Client: The target is an AraC family transcriptional regulator from Pseudomonas, possibly just one domain of it.

Target sequence: MALIQQNAIKAACAIETQKKTTGGLSPWRETLVKQLILDHLDDPLEVTELARACALSRSHFSRAFKCSIGVSPQDWIRLQRIARAKHLIQNTDMTLTQISLECGFCDQAHFSHIFTRSEGITPFAWRCRTVRSLPPLTIKRSQPSPAPTAAHITA

Starting binder: SPSRWTLFESMKVWYYGKGFSSEARELFEFFVEVYEELREEEGVDEEGEERIFREVLRRMEEKMKEYGDPDARELYEALREMFEDYVEARR

Modelled complex:
């Protein structure tokens, strides 16, 4: 009795699920991959491993992820690492070297580069503004990356 | 090459990402306990893993009937869907 009813329920659920998954990540895949990324930000994350965990080929996973999330897996990982770094800057006394490692960057220079590309200012400047209560300005600083005034005073 | 996350590990990660109720937690603990017990008894190849998951899910379905909690049903149905998609991807 119960087995027959369960089969009917499963068939109905499978039909609905099939219609929902044709363009993006299915609900369980989206939940899983987001959690895997958030749990392993301090580790190397390979797109192929994430695809395997979702039982998808790499190419299918990348397309489905972008369809559901709006950005590539690599871009989303980068965004999460920067978000974690901002949280650690605001809520801890960790050094920027410690934060870079905690967020999965290979060193502080790499961290500073990626952070600056994302936020428009260096992690040092970000910390100073958020800790010293300098007002954050809406900045349209289209300043080129090769600014001649890199803060190297010791030469 | 072997994945860092087996299907069982993926199911655990997914579960902790959802934040289920106490009855669903009991059902998940039952799932883990039965899986680990059967894993000790079965071989480690892909067919053995499939047999383990089919049996665990069958026992979960029976145990789920003891609960009236929608979270317990949602948990069971999600783990079954994950398993079925895993098997389909192997084909």
């Amino acid at each position: 009795m119960a087995l027959i009813q369960q089969n009917a329920i499963k068939a109905a659920c499978a039909i609905e699920t099939q219609k929902k998954t044709t363009g993006g990540l299915s609900p369980w895949r989206e939940t899983l991959v987001k959690q895997l990324i958030l749990d392993h930000l301090d580790d190397p994350l390979e797109v192929t491993e994430l695809a395997r965990a979702c039982a998808l080929s790499r190419s299918h996973f990348s397309r489905a992820f972008k369809c559901s999330i709006g950005v590539s897996p690599q871009d989303w990982i980068r965004l999460q690492r920067i978000a974690r770094a901002k949280h650690l800057i605001q809520n801890t006394d960790m050094t920027l070297t410690q934060i870079s490692l905690e967020c999965g960057f290979c060193d502080q220079a790499h961290f500073s580069h990626i952070f600056t590309r994302s936020e428009g200012i260096t992690p040092f400047a970000w910390r100073c503004r958020t800790v010293r209560s300098l007002p954050p300005l809406t900045i349209k600083r289209s300043q080129p990356s090769p600014a001649p005034t890199a803060a190297h005073i010791t030469a | 090459s072997p994945s860092r996350w087996t299907l069982f590990e993926s199911m655990k990660v997914w579960y902790y990402g959802k934040g289920f109720s106490s009855e669903a937690r009991e059902l998940f603990e039952f799932f883990v306990e039965v899986y680990e017990e059967l894993r000790e008894e079965e071989g480690v190849d892909e067919e053995g893993e499939e047999r383990i998951f089919r049996e665990v899910l069958r026992r979960m379905e029976e145990k789920m009937k003891e609960y009236g909690d929608p979270d317990a049903r949602e948990l069971y149905e999600a783990l079954r869907e994950m398993f079925e998609d895993y098997v389909e991807a192997r084909r």

Consultant: Every structure and binding change discussed here is a computed prediction, unconfirmed by measurement.

Client: Take R to I at position 4 with W to I at position 14. Is the predicted effect on affinity enhancing, neutral or detrimental?

Consultant: Strongly detrimental. The binder's loop residue R4 forms a salt bridge with target E49 and a hydrogen bond to the P44 backbone, while W14, in helix 1, rests against target W28 and T31. Isoleucine offers neither the charge nor the broad ring. The variant has no reliable docked position, and either change could be responsible.

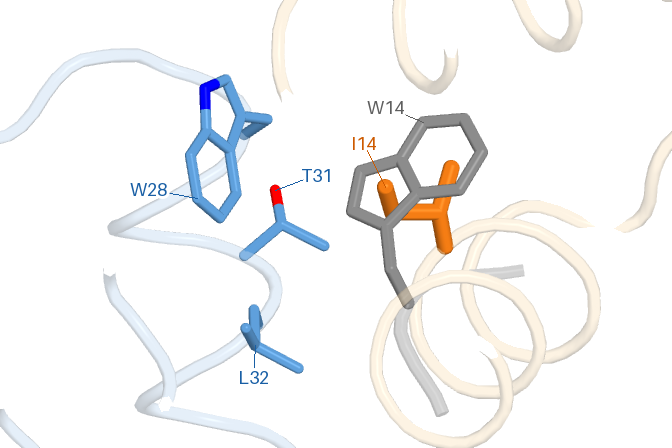
W to I at position 14, overlaid on the earlier pose near target W28, T31 and L32, with the old side chain gray, the new one orange and target residues blue. Each close-up shows one of several predicted models, with close polar atoms joined by dashes; the text goes by what most predictions agree on, which may be fewer bonds.

Client: With K to Y at position 65, does the binder hold on any differently?

Consultant: Yes, it is predicted to lose hold. K65, in helix 3, has no lasting contact with the target, and tyrosine only grazes target K10. The contacts don't explain the decline.

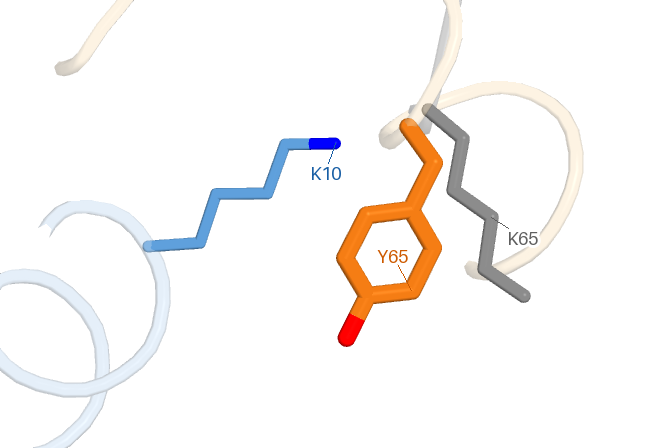
K to Y at position 65 near target K10, with the old binder overlaid on the new pose.

Client: If A to V at position 89 goes in, is the complex more or less stable?

Consultant: Less stable, as modelled. Both side chains lie against target A55 from helix 4. Valine finds no new partner, so its branched bulk may simply suit this spot less well.

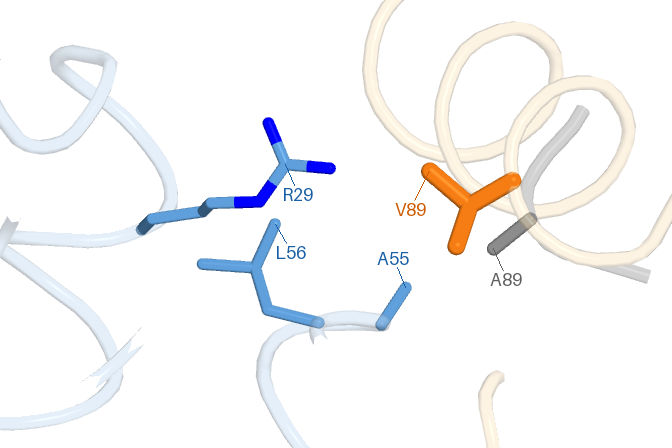
A to V at position 89, with target R29, A55 and L56.

Client: Does S to A at position 3 with G to D at position 17 bind more tightly than the running best?

Consultant: No, far less tightly by prediction. Loop position 3 keeps its contact with target R52. In helix 1, G17 only brushes target Q35, whereas aspartate presses on T31. Binder R4 also gains packing against E49. Crowding a charge against the target could be costly, but the changes aren't separated.

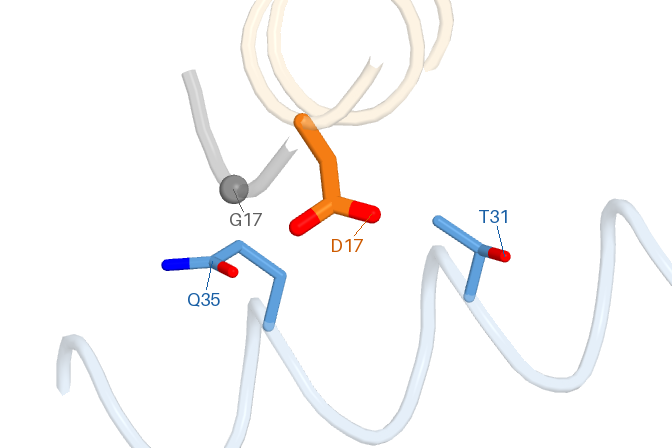
G to D at position 17, with target T31 and Q35.

Client: Is G to N at position 17 better, worse or the same for binding?

Consultant: Predicted to be worse, even though asparagine lies against target Q35 and hydrogen-bonds to it. Perhaps the helix sits best with no side chain here. An added hydrogen bond need not be a net gain, since both partners must give up water to form it.

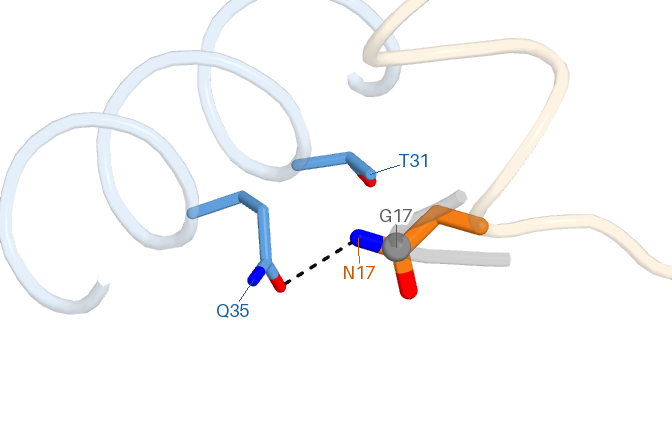
G to N at position 17, with target T31 and Q35.

Client: Would Y to R at position 16 be expected to raise or lower binding?

Consultant: Raise it, most likely. Y16, in helix 1, has no consistent partner on the target. Arginine's long, positive side chain reaches target D39 and forms a salt bridge, a plausible source of the gain. This design becomes the running best.

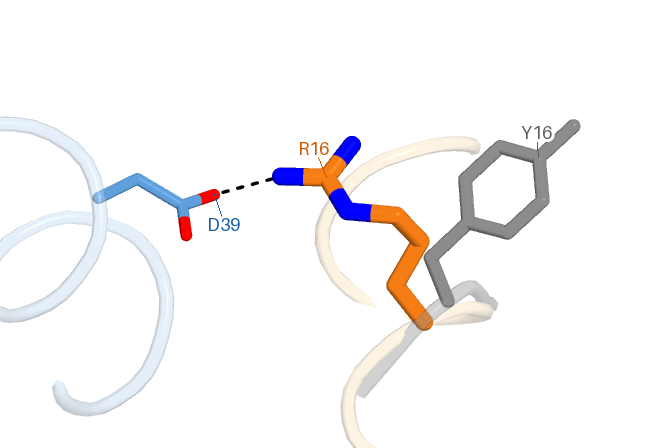
Y to R at position 16, with target D39.

Client: How would you classify the effect of R to Y at position 4 on affinity?

Consultant: Strongly detrimental in the prediction, with no dependable pose. This isolates R4. Tyrosine can donate a hydrogen bond but cannot supply a positive charge for target E49, so I infer that arginine's grip on E49 and the P44 backbone anchors the loop.

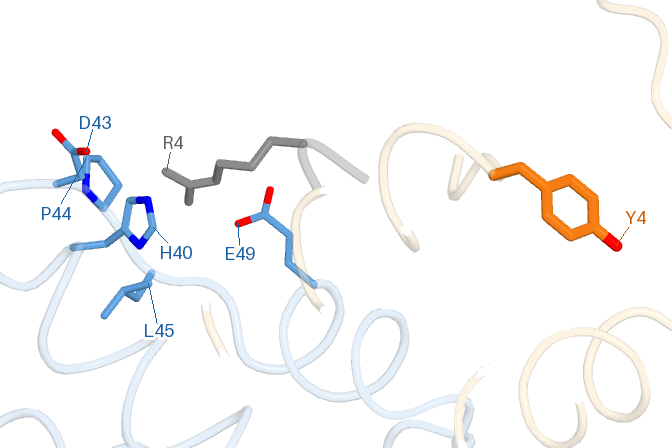
R to Y at position 4, overlaid on the earlier pose near target P44 and E49.

Client: Does P to W at position 2 with K to D at position 18 alter the binder's hold?

Consultant: Yes, the modelled hold weakens. P2 only skims target R52, while tryptophan spreads over L36, L45, E49 and L50, much of the patch used by binder W5. The pose shifts, R4 loses its bonds to P44 and E49, and W5 leaves H40. In helix 1, aspartate also drops K18's contact with target T31. The new ring may disrupt more than it adds, though either change could contribute.

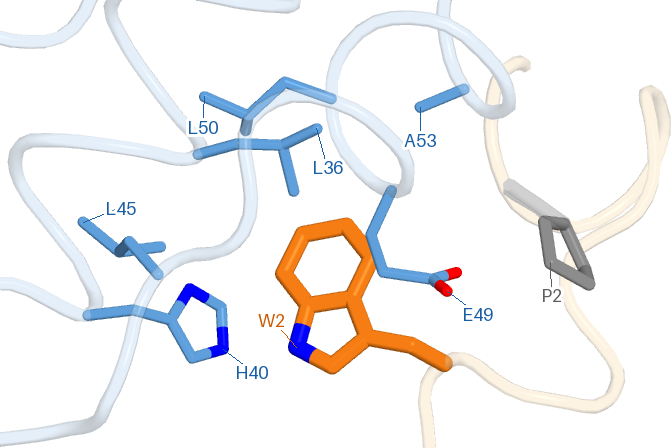
P to W at position 2 near target L36, L45, E49 and L50, with the old binder overlaid on the new pose.

Client: Would M to F at position 82 make the complex more or less stable?

Consultant: Much less stable, the prediction says. M82, in helix 4, sits against target W28, and with phenylalanine no convincing docking emerges. Both are hydrophobic, but a rigid ring may not fit where flexible methionine does.

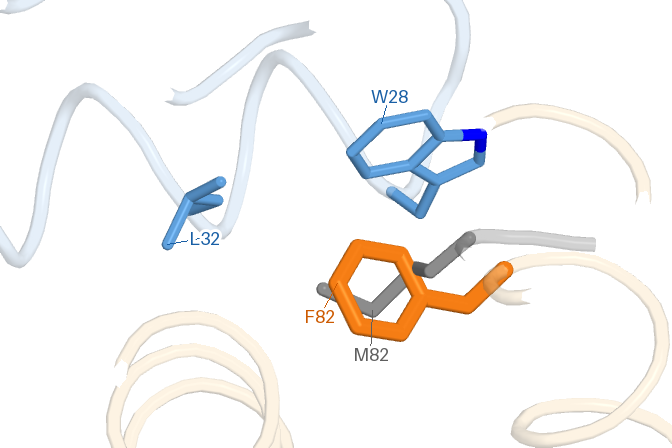
M to F at position 82, with target W28 and L32.

Client: And does M to S at position 82 bind more tightly than the running best?

Consultant: No, it is predicted to bind far less tightly, again without a trustworthy pose. Small, polar serine probably leaves target W28 poorly covered. Together with phenylalanine, this suggests the site needs both a nonpolar surface and the right shape.

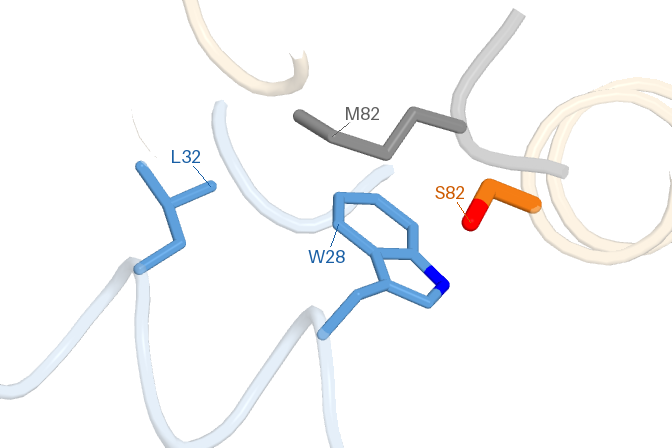
M to S at position 82, with target W28 and L32.

Client: Is R to L at position 4 with R to K at position 16 better, worse or the same?

Consultant: Far worse, as computed, and the binder's placement becomes uncertain. Leucine cannot make R4's bonds to target E49 and P44, while lysine keeps a charge that could still pair with D39. I suspect position 4, given the tyrosine result, but this design doesn't isolate it.

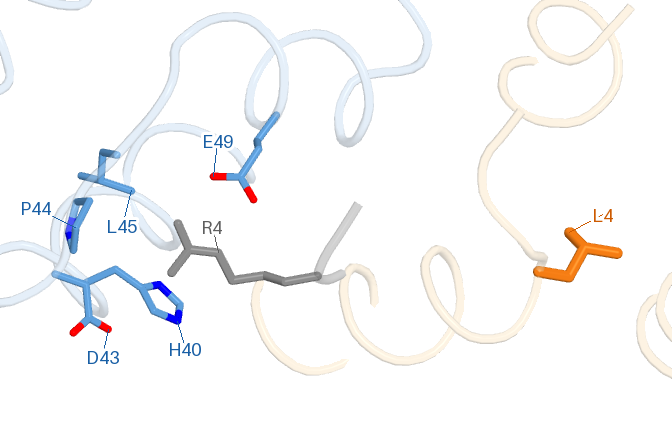
R to L at position 4, overlaid on the earlier pose near target P44 and E49.

Client: Should G to T at position 17 with A to H at position 89 raise or lower binding?

Consultant: Lower it, most likely. Threonine leans on target T31 and Q35, which glycine hardly reaches. Histidine keeps A55, adds L56 and hydrogen-bonds to R29. Elsewhere, binder R4, W5 and Y86 gain packing on E49, A53 and A55 respectively, while W14 loses L32. The added contacts don't explain the loss, but it agrees with earlier designs that enlarge either position.

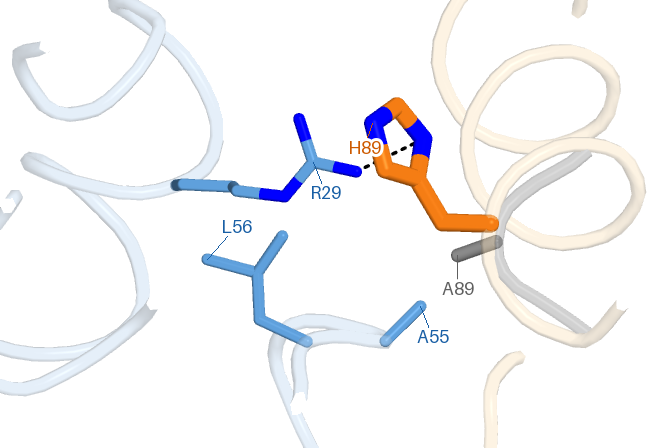
A to H at position 89 near target R29, A55 and L56, with the old binder overlaid on the new pose.

Client: Is E to D at position 81 enhancing, neutral or detrimental?

Consultant: Detrimental to predicted affinity. E81, in helix 4, lies along target W28. Aspartate has the same charge but is one carbon shorter and scarcely reaches the ring, so length seems to matter here.

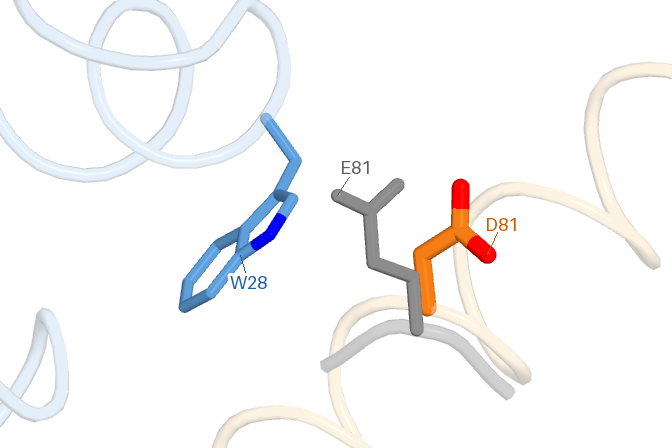
E to D at position 81, with target W28.

Client: Does the binder hold on differently with S to N at position 10?

Consultant: Yes, it is predicted to hold on better. Both residues meet target L32 from helix 1. The larger asparagine may fill the space more snugly, but no new contact accounts for the gain. This is now the running best, carrying R16 and N10.

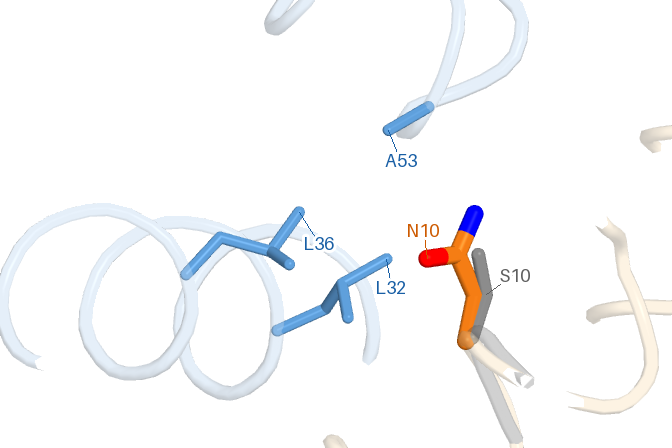
S to N at position 10 near target L32, L36 and A53, with the old binder overlaid on the new pose.

Client: With S to P at position 3 and W to F at position 14, is the complex more or less stable?

Consultant: More stable, as modelled. Proline keeps the contact with target R52. Phenylalanine stays on W28 and T31 but gives up L32, and binder K18 leaves T31. In the loop, S1's backbone gains a hydrogen bond to R52, and R4 adds a salt bridge with D43 and packing against E49. Proline may stiffen the loop helpfully, though neither change can take sole credit. Both join the running best.

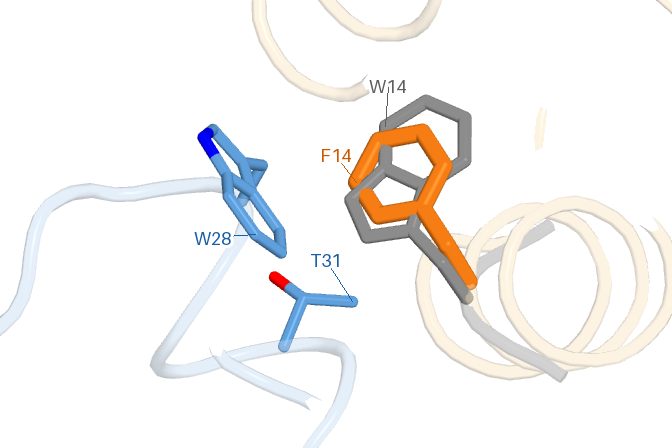
W to F at position 14 near target W28 and T31, with the old binder overlaid on the new pose.

Client: Does Y to R at position 86 with A to G at position 89 bind more tightly?

Consultant: No, far less tightly in the prediction, with no credible pose. Y86, in helix 4, covers target A53 and A55 and hydrogen-bonds to the A53 backbone. Arginine trades that ring for a charge, while glycine removes the methyl touching A55 and may loosen the helix. Either could be the cause.

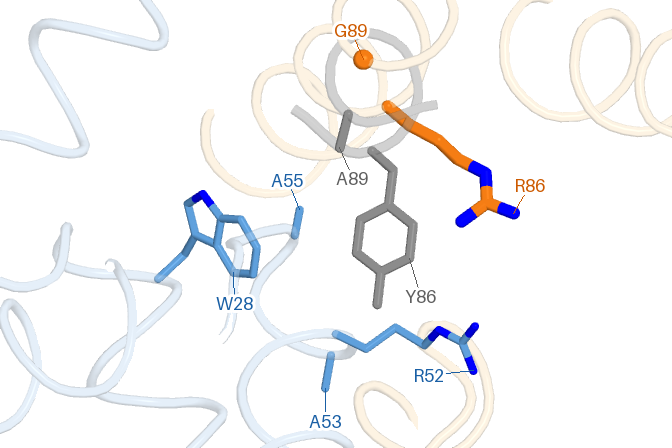
Y to R at position 86 and A to G at position 89, overlaid on the earlier pose near target A53 and A55.

Client: Is N to L at position 10 with Y to H at position 86 better, worse or the same?

Consultant: About the same for predicted binding. Leucine extends from target L32 to L36 and A53. Histidine keeps the A53 backbone bond and the A55 contact, and packs against W28 in place of A53. Binder W5 loses L50, and E81 loses W28. Gains and losses may cancel, and the running best stays.

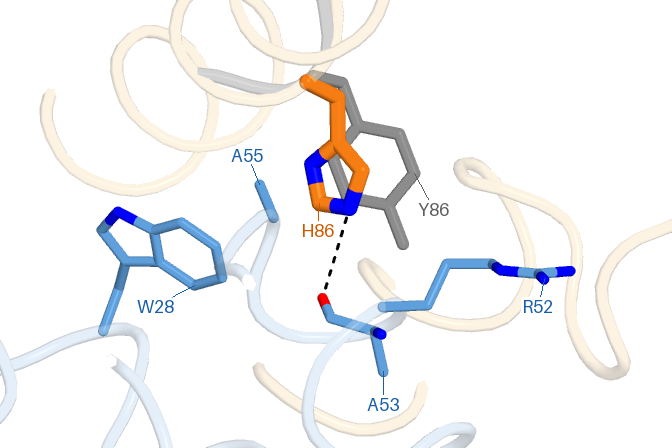
Y to H at position 86 near target W28, A53 and A55, with the old binder overlaid on the new pose.

Client: Would R to Y at position 16 be expected to raise or lower binding?

Consultant: Neither; it would likely leave binding about unchanged, so R16 stays. The salt bridge with target D39 disappears, and tyrosine finds no regular partner. Since arginine helps earlier, its value seems to depend on the rest of the binder, perhaps mattering less once other positions have changed.

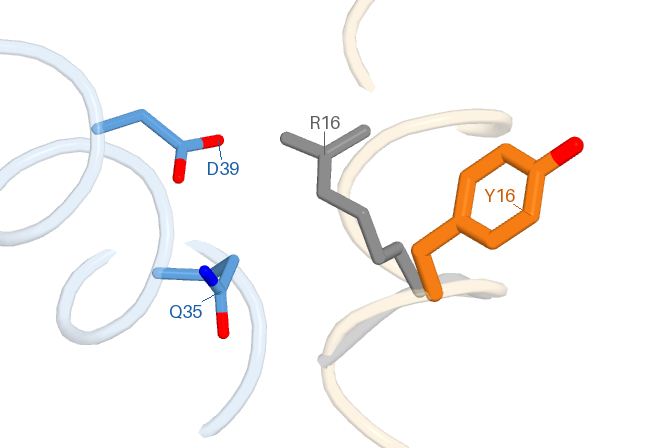
R to Y at position 16, with target Q35 and D39.

Client: Which design is best overall?

Consultant: The one combining S to P at position 3, S to N at position 10, W to F at position 14 and Y to R at position 16. It is predicted to bind far better than the start, with a confidently modelled interface.

Its sequence: SPPRWTLFENMKVFYRGKGFSSEARELFEFFVEVYEELREEEGVDEEGEERIFREVLRRMEEKMKEYGDPDARELYEALREMFEDYVEARR

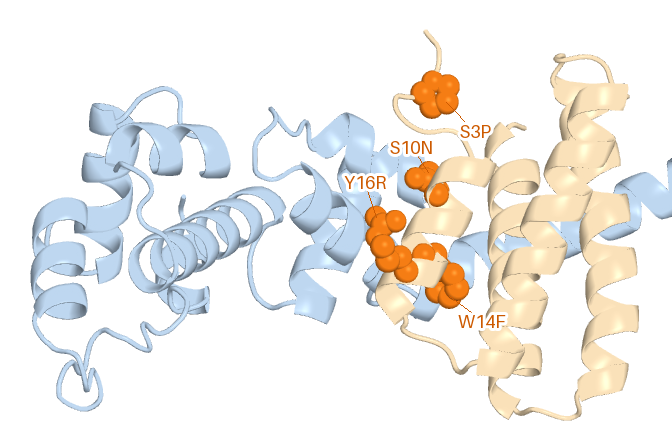
The whole final complex, with the target pale blue, the binder pale orange and side chains that differ from the start as orange spheres.

Client: What does this target want from a binder?

Consultant: In the binder's loop, the predictions favor arginine at position 4, facing target D43, P44 and E49. Beside it, W5 covers target L36, H40, E49, L50 and A53, though it is never varied. Around target W28, they favor flexible, nonpolar M82, full-length E81 and an aromatic at 14, where phenylalanine does well alongside P3. Binder D85, also never varied, hydrogen-bonds to W28 and pairs with R29.

At target L32, they prefer asparagine to serine at binder position 10, next to the hydrophobic V13. At target A53 and A55, they lean toward a hydrogen-bonding ring at 86 and alanine at 89. Arginine at 16, facing target D39, can help but appears dispensable.

They argue against replacing R4 or M82, shortening E81, enlarging G17 or A89, and probably against a bulky ring at position 2. Extra contacts alone are no guarantee of better predicted binding.